Scientist: The target is a DUF4180 domain-containing protein from Actinomycetes, with this sequence: MADVLEERAGVPVLVCDPAGPPVATTEQALDLIGGAAWGGAQVVALPAERLDPSFFALGTRFAGDVMQKFVNYRLRLVVVGDISAHLAASGALRALVAESNRHEHIWFVPDLAALDARLAA

The starting antibody Fv, numbered sequentially along each chain, is: VH: EVQLLESGGGLVQPGGSLRLSCAASGISDFSDYPMYWVRQAPGKGLEWIGSILGGGSSSTYYADSAKGRFTISRDNSKNTLYLQMNSLRAEDTAVYYCARGEDNYPPFMALWGQGTLVTVSS VL: DIQMTQSPSSLSASVGDRVTITCQASESVLSRLLAWYQQKPGKAPKLLIYRASTLQSGVPSRFSGSGSGTDFTLTISSLQPEDFATYYCQQASSRDIGTATFGGGTKVEIK

Colleague: All structures and effects on binding here are computed, judged from how a prediction model rates the interface, and none is measured.

Scientist: Would heavy-chain S57E likely compromise the antibody's hold on the target?

Colleague: Yes, it is predicted to compromise it badly. In CDR-H2, S57 hydrogen-bonds to D31 on a target helix, whereas the variant finds no reliable binding position. Glutamate probably puts a longer, negatively charged side chain against an acid. The starting sequence remains the working design.

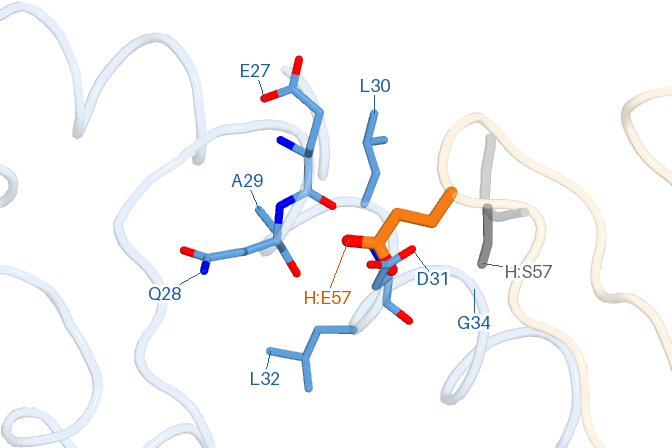
Heavy-chain S57E laid onto the earlier pose near target L30, D31 and G34, with the old side chain gray, the new one orange and the target's residues blue. Here and below, any dashes link polar atoms that lie close in one sampled model; the discussion ignores those that don't recur across predictions.

Scientist: True or false: heavy-chain Y36F + L53F with light-chain S94F makes a weaker binder.

Colleague: True, it is predicted to be weaker, so we drop it. Heavy-chain F36 still touches target W38 but lacks the hydroxyl for tyrosine's hydrogen bond. Heavy-chain F53 adds target G35 to leucine's contacts with G34 and W38. Light-chain position 94 loses its backbone hydrogen bond to target L5 and only grazes G39. The antibody shifts, gaining a salt bridge from heavy-chain D32 to target K69. The lost bonds may outweigh the gains, but no single mutation can be blamed.

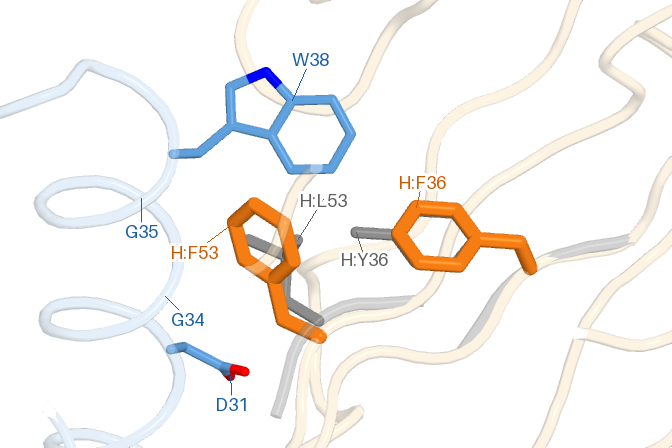
Heavy-chain L53F + Y36F by target D31, G34, G35 and W38, with the old binder laid onto the new pose.

Scientist: Would heavy-chain P34S + P106G with light-chain R32F make the binder better?

Colleague: Probably, yes, and this becomes the working design. In CDR-L1, R32 forms a salt bridge with target E7 and a hydrogen bond to the G40 backbone. F32 gives up both and lies against E6, E7 and P12, suggesting that this strand surface suits a flat ring despite its acids. Heavy-chain S34 mostly loses proline's contact with target W38, and heavy-chain G106 only brushes the target. Elsewhere, heavy-chain P107 gains target G39, and light-chain L33 replaces L30 against target L5. The credit belongs to the set.

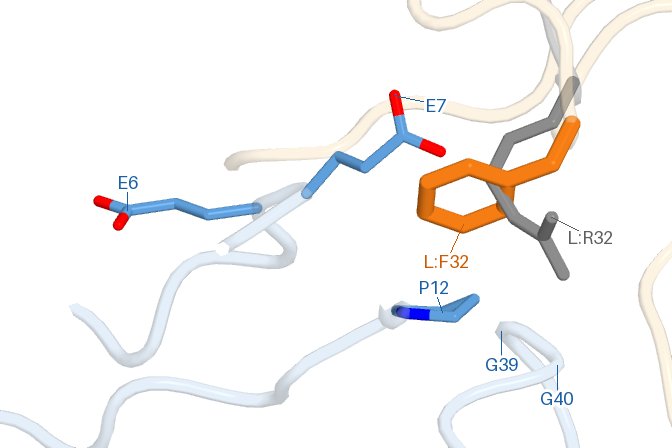
Light-chain R32F beside target E6, E7, P12, G39 and G40.

Scientist: Does light-chain G98P render the antibody less effective at binding?

Colleague: Yes, far less effective in the prediction, so glycine stays. G98 in CDR-L3 only skims target W38, yet proline leaves no dependable complex. The loop may need glycine's backbone freedom or its lack of bulk.

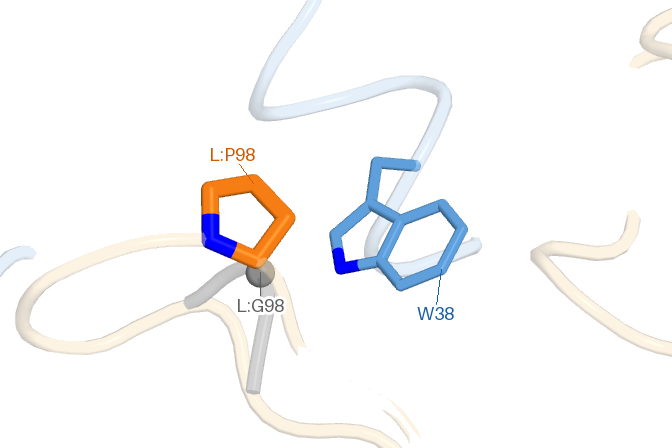
Light-chain G98P near target W38.

Scientist: Is light-chain S93A likely to loosen the hold?

Colleague: Yes, probably, and we keep serine. S93 lightly touches target L5 and W38, while alanine brushes only W38. Such faint contacts explain little, though the hydroxyl might help shape CDR-L3.

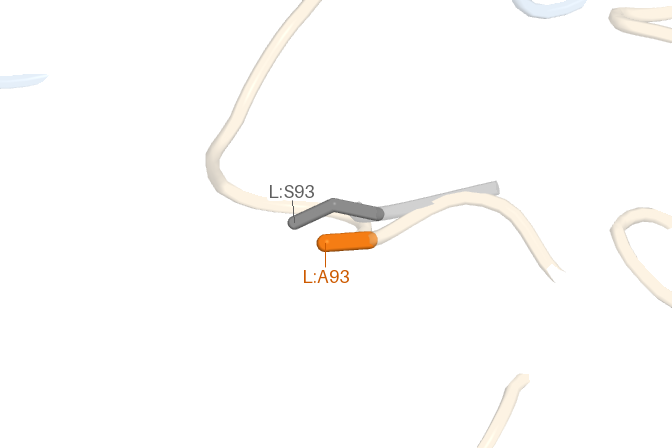
Light-chain S93A, with no target residue close enough to be drawn.

Scientist: True or false: light-chain F32Q + S94W weakens binding.

Colleague: True, it is predicted to be much weaker and is discarded. F32 covers target E6, E7 and P12, and S94 nestles against target L5, bonding backbone to backbone. The variant has no trustworthy placement. Losing the ring or crowding that backbone pairing with tryptophan could each be responsible.

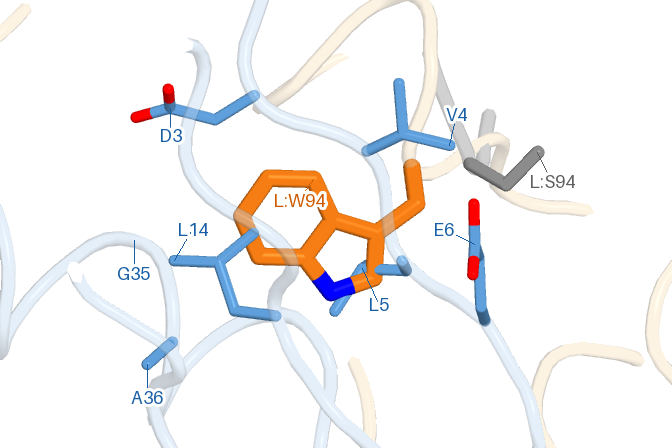
Light-chain S94W laid onto the earlier pose near target V4, L5, E6 and L14.

Scientist: Would light-chain L33I + G98D improve the binder?

Colleague: Probably not; it looks far worse, and the working design stands. L33 rests against target L5 and G39, with light-chain G98 at the edge of target W38, but the variant cannot be placed with confidence. Isoleucine branches closer to the backbone, and aspartate adds bulk and charge where there is no side chain. Either could disturb the fit.

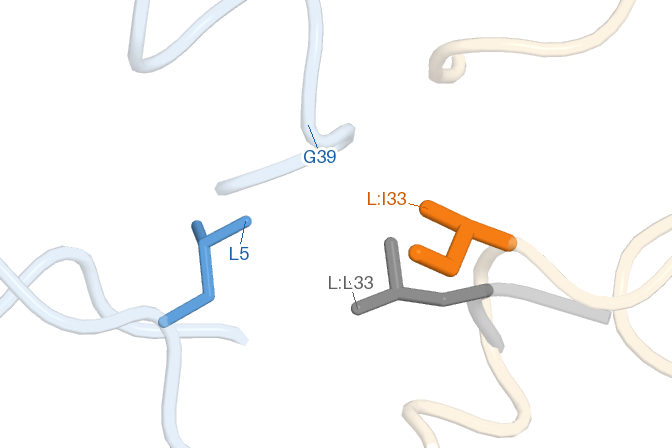
Light-chain L33I laid onto the earlier pose beside target L5 and G39.

Scientist: Does heavy-chain G106R with light-chain L33F make binding less effective?

Colleague: Yes, the predicted loss is large, so neither is kept. Heavy-chain G106 skirts target A37, W38 and G40, while light-chain L33 meets target L5 and G39. With both enlarged, no convincing arrangement emerges. Crowding around the end of the target helix is plausible, from either side.

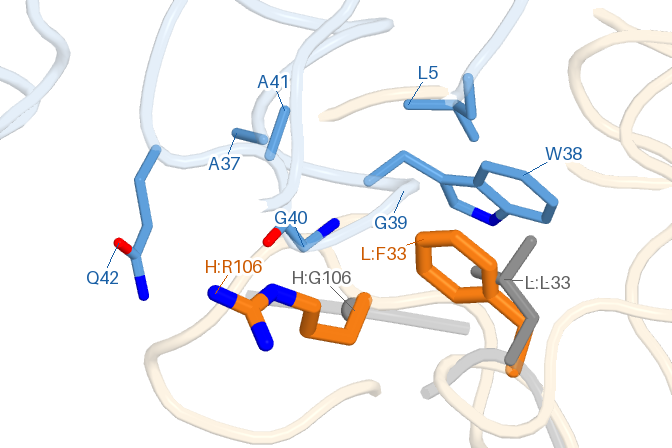
Heavy-chain G106R and light-chain L33F laid onto the earlier pose near target L5, A37, W38, G39 and G40.

Scientist: Would heavy-chain G55M compromise the hold on the target?

Colleague: Unlikely; the hold would probably tighten, and M55 joins the working design. Glycine at this CDR-H2 position hardly reaches target L30 and Y73. Methionine settles against I33, G34, A37 and Y73. Its flexible, nonpolar side chain appears to fill a hydrophobic patch that glycine leaves uncovered.

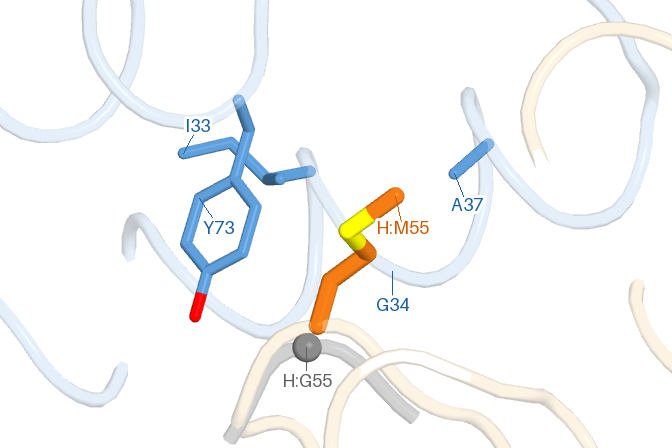
Heavy-chain G55M among target I33, G34, A37 and Y73.

Scientist: True or false: heavy-chain P107Q gives a weaker binder.

Colleague: True, as predicted here, so it is set aside. Like proline, this CDR-H3 glutamine contacts target W38 and G39, and it adds hydrogen bonds to their backbones. Heavy-chain G106 also bonds to W38. However, heavy-chain S59 loses its hydrogen bond to target D31, and light-chain L33 loses target G39. New hydrogen bonds need not improve the whole interface.

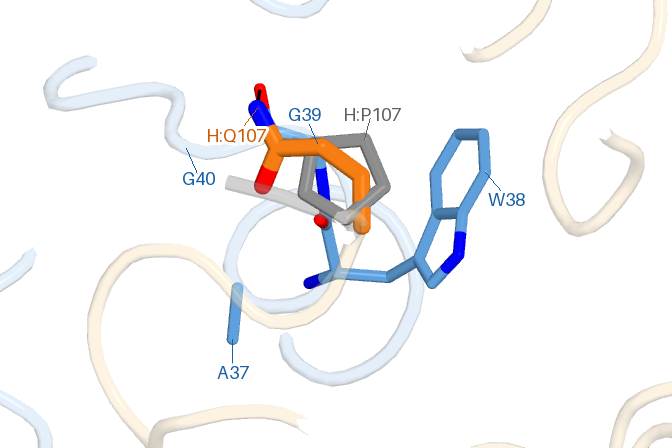
Heavy-chain P107Q beside target A37, W38, G39 and G40.

Scientist: Would heavy-chain P107Q with light-chain D96R make the binder better?

Colleague: Probably not; it looks worse than the working design, which stays. Heavy-chain Q107 and G106 make the same new bonds to the target backbone. Light-chain D96 has no lasting target contact, and arginine merely grazes target W38, so the reversed charge seems to find no partner. The contacts don't account for the decline.

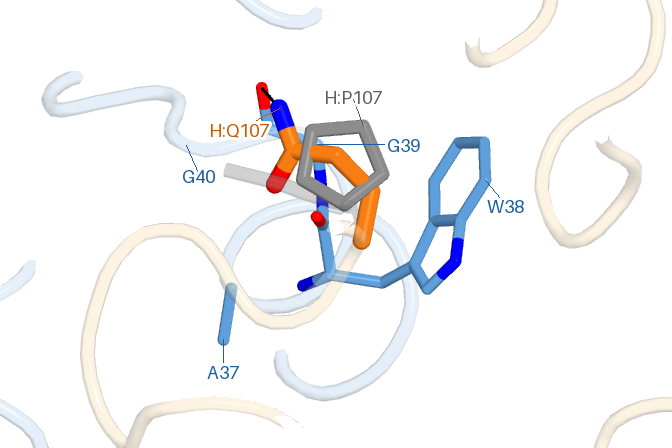
Heavy-chain P107Q, from the variant with light-chain D96R, near target A37, W38, G39 and G40.

Scientist: Does light-chain A92L leave the antibody less effective at binding?

Colleague: Yes, much less effective by prediction, so it is not adopted. Both alanine and leucine at this CDR-L3 position lie against target W38, and heavy-chain D32 gains a hydrogen bond to target Y73. Nothing there explains the drop, though the larger side chain may fit poorly in these surroundings.

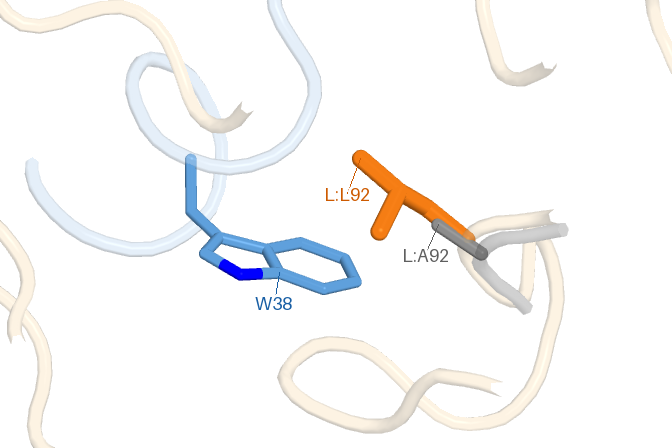
Light-chain A92L next to target W38.

Scientist: Would heavy-chain P107Q with light-chain A92L likely compromise the hold?

Colleague: Unlikely; the hold is expected to tighten, and the pair enters the working design even though each fares worse alone. Heavy-chain Q107 keeps proline's contacts with target W38 and G39, adds G40 and hydrogen-bonds to the G39 backbone. Light-chain L92 stays against W38, and heavy-chain D32 again bonds to target Y73. Since both mutations border the same tryptophan, each may make the other's fit possible, though the contacts don't establish how.

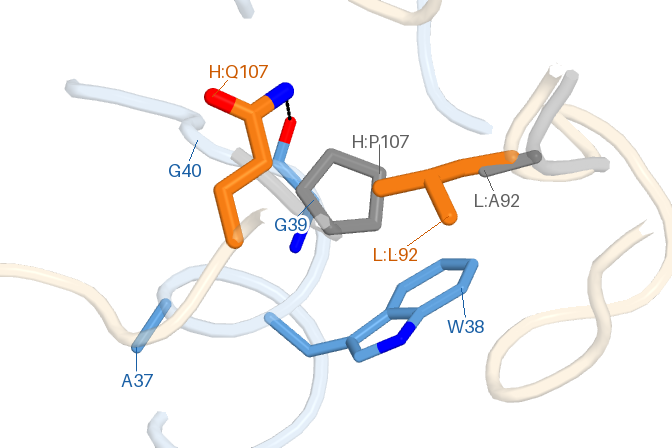
Heavy-chain P107Q and light-chain A92L around target A37, W38, G39 and G40.

Scientist: True or false: heavy-chain S59R + E102G makes a weaker binder.

Colleague: False, it is predicted to be stronger, and both are carried forward. S59 by now has little contact with target D31, whereas arginine lies against it. The opposite charges may help, although no salt bridge appears. Heavy-chain position 102 has no steady target contact before or after, so any effect is presumably indirect. Heavy-chain L53 gains target G34, heavy-chain Q107 bonds to the target W38 backbone, and light-chain I97 trades target G35 for V4. The two mutations' contributions cannot be separated.

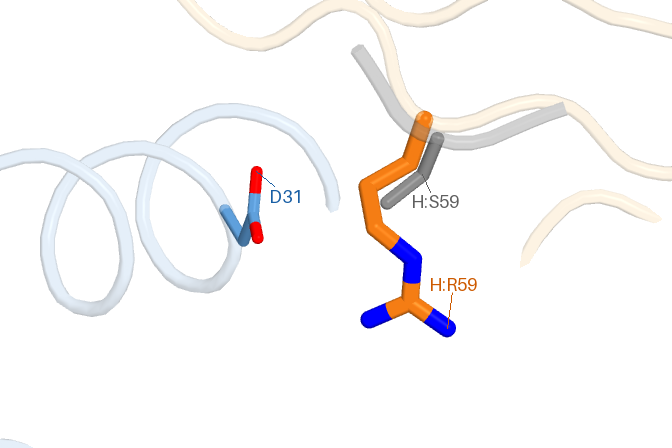
Heavy-chain S59R beside target D31.

Scientist: Would light-chain S93D + S94L make a better binder?

Colleague: Probably not; it looks far worse, and both serines stay. S93 sits at the fringe of target L5 and W38, and S94 pairs with the L5 backbone. The variant has no credible docking position. Charge beside those nonpolar residues, or bulk at the pairing, may be the trouble.

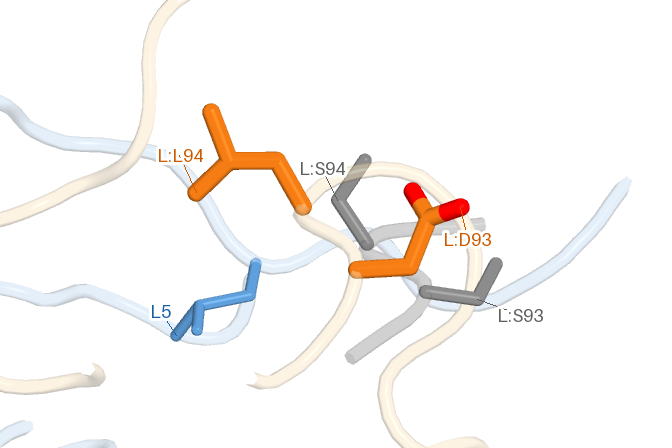
Light-chain S93D + S94L near target L5.

Scientist: Does light-chain G98Y render the binder less effective?

Colleague: Yes, far less effective as modelled, so it is rejected. Glycine's light touch on target W38 gives way to no reliable complex. Every variant replacing this glycine fares similarly, suggesting a need for its small size or flexibility.

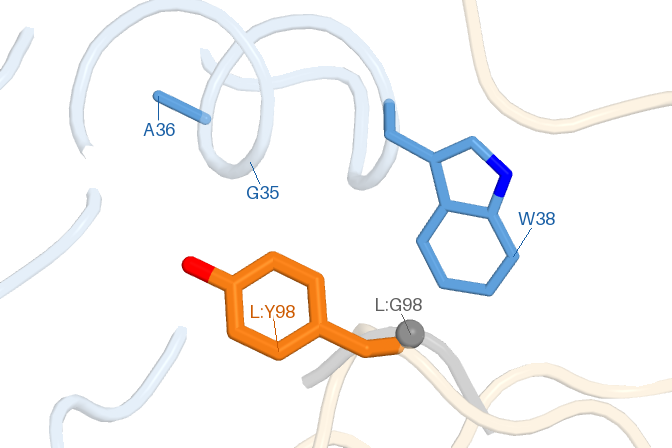
Light-chain G98Y near target G35, A36 and W38.

Scientist: Which design comes out best overall?

Colleague: The one with heavy-chain P34S + G55M + S59R + E102G + P106G + P107Q and light-chain R32F + A92L. It is predicted to be far better than the start, with a confidently modelled interface. Its sequence is: VH: EVQLLESGGGLVQPGGSLRLSCAASGISDFSDYSMYWVRQAPGKGLEWIGSILGMGSSRTYYADSAKGRFTISRDNSKNTLYLQMNSLRAEDTAVYYCARGGDNYGQFMALWGQGTLVTVSS VL: DIQMTQSPSSLSASVGDRVTITCQASESVLSFLLAWYQQKPGKAPKLLIYRASTLQSGVPSRFSGSGSGTDFTLTISSLQPEDFATYYCQQLSSRDIGTATFGGGTKVEIK

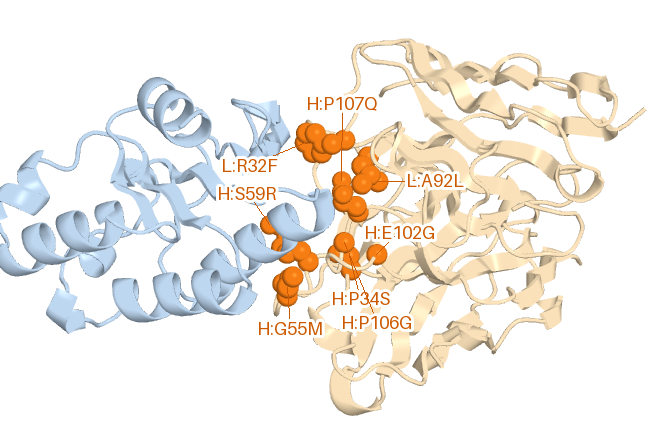
The whole final complex, with the target pale blue, the binder pale orange and side chains that differ from the start as orange spheres.

Scientist: So what does this target want from a binder?

Colleague: The predictions favor enclosing target W38 with nonpolar side chains, here heavy-chain L53 and light-chain L92 and I97, plus a hydrogen bond from heavy-chain Y36. Heavy-chain Q107 bonds to the backbone at the end of that helix, but it and light-chain L92 are favored only together. The target patch at I33, G34, A37 and Y73 suits a flexible hydrophobe such as heavy-chain M55. Target D31 suits a small hydrogen-bonding residue at heavy-chain 57 and accepts arginine at 59.

Along the target strands, the favored design sets light-chain F32 over E6, E7 and P12, light-chain L33 against L5, and light-chain R95 and I97 against V4. Light-chain S94 supplies the backbone pairing with target L5.

The predictions argue against an acid facing target D31 and against replacing light-chain G98 or S93. Bulk at light-chain 94 also looks unwise, though that evidence comes only from combined mutations.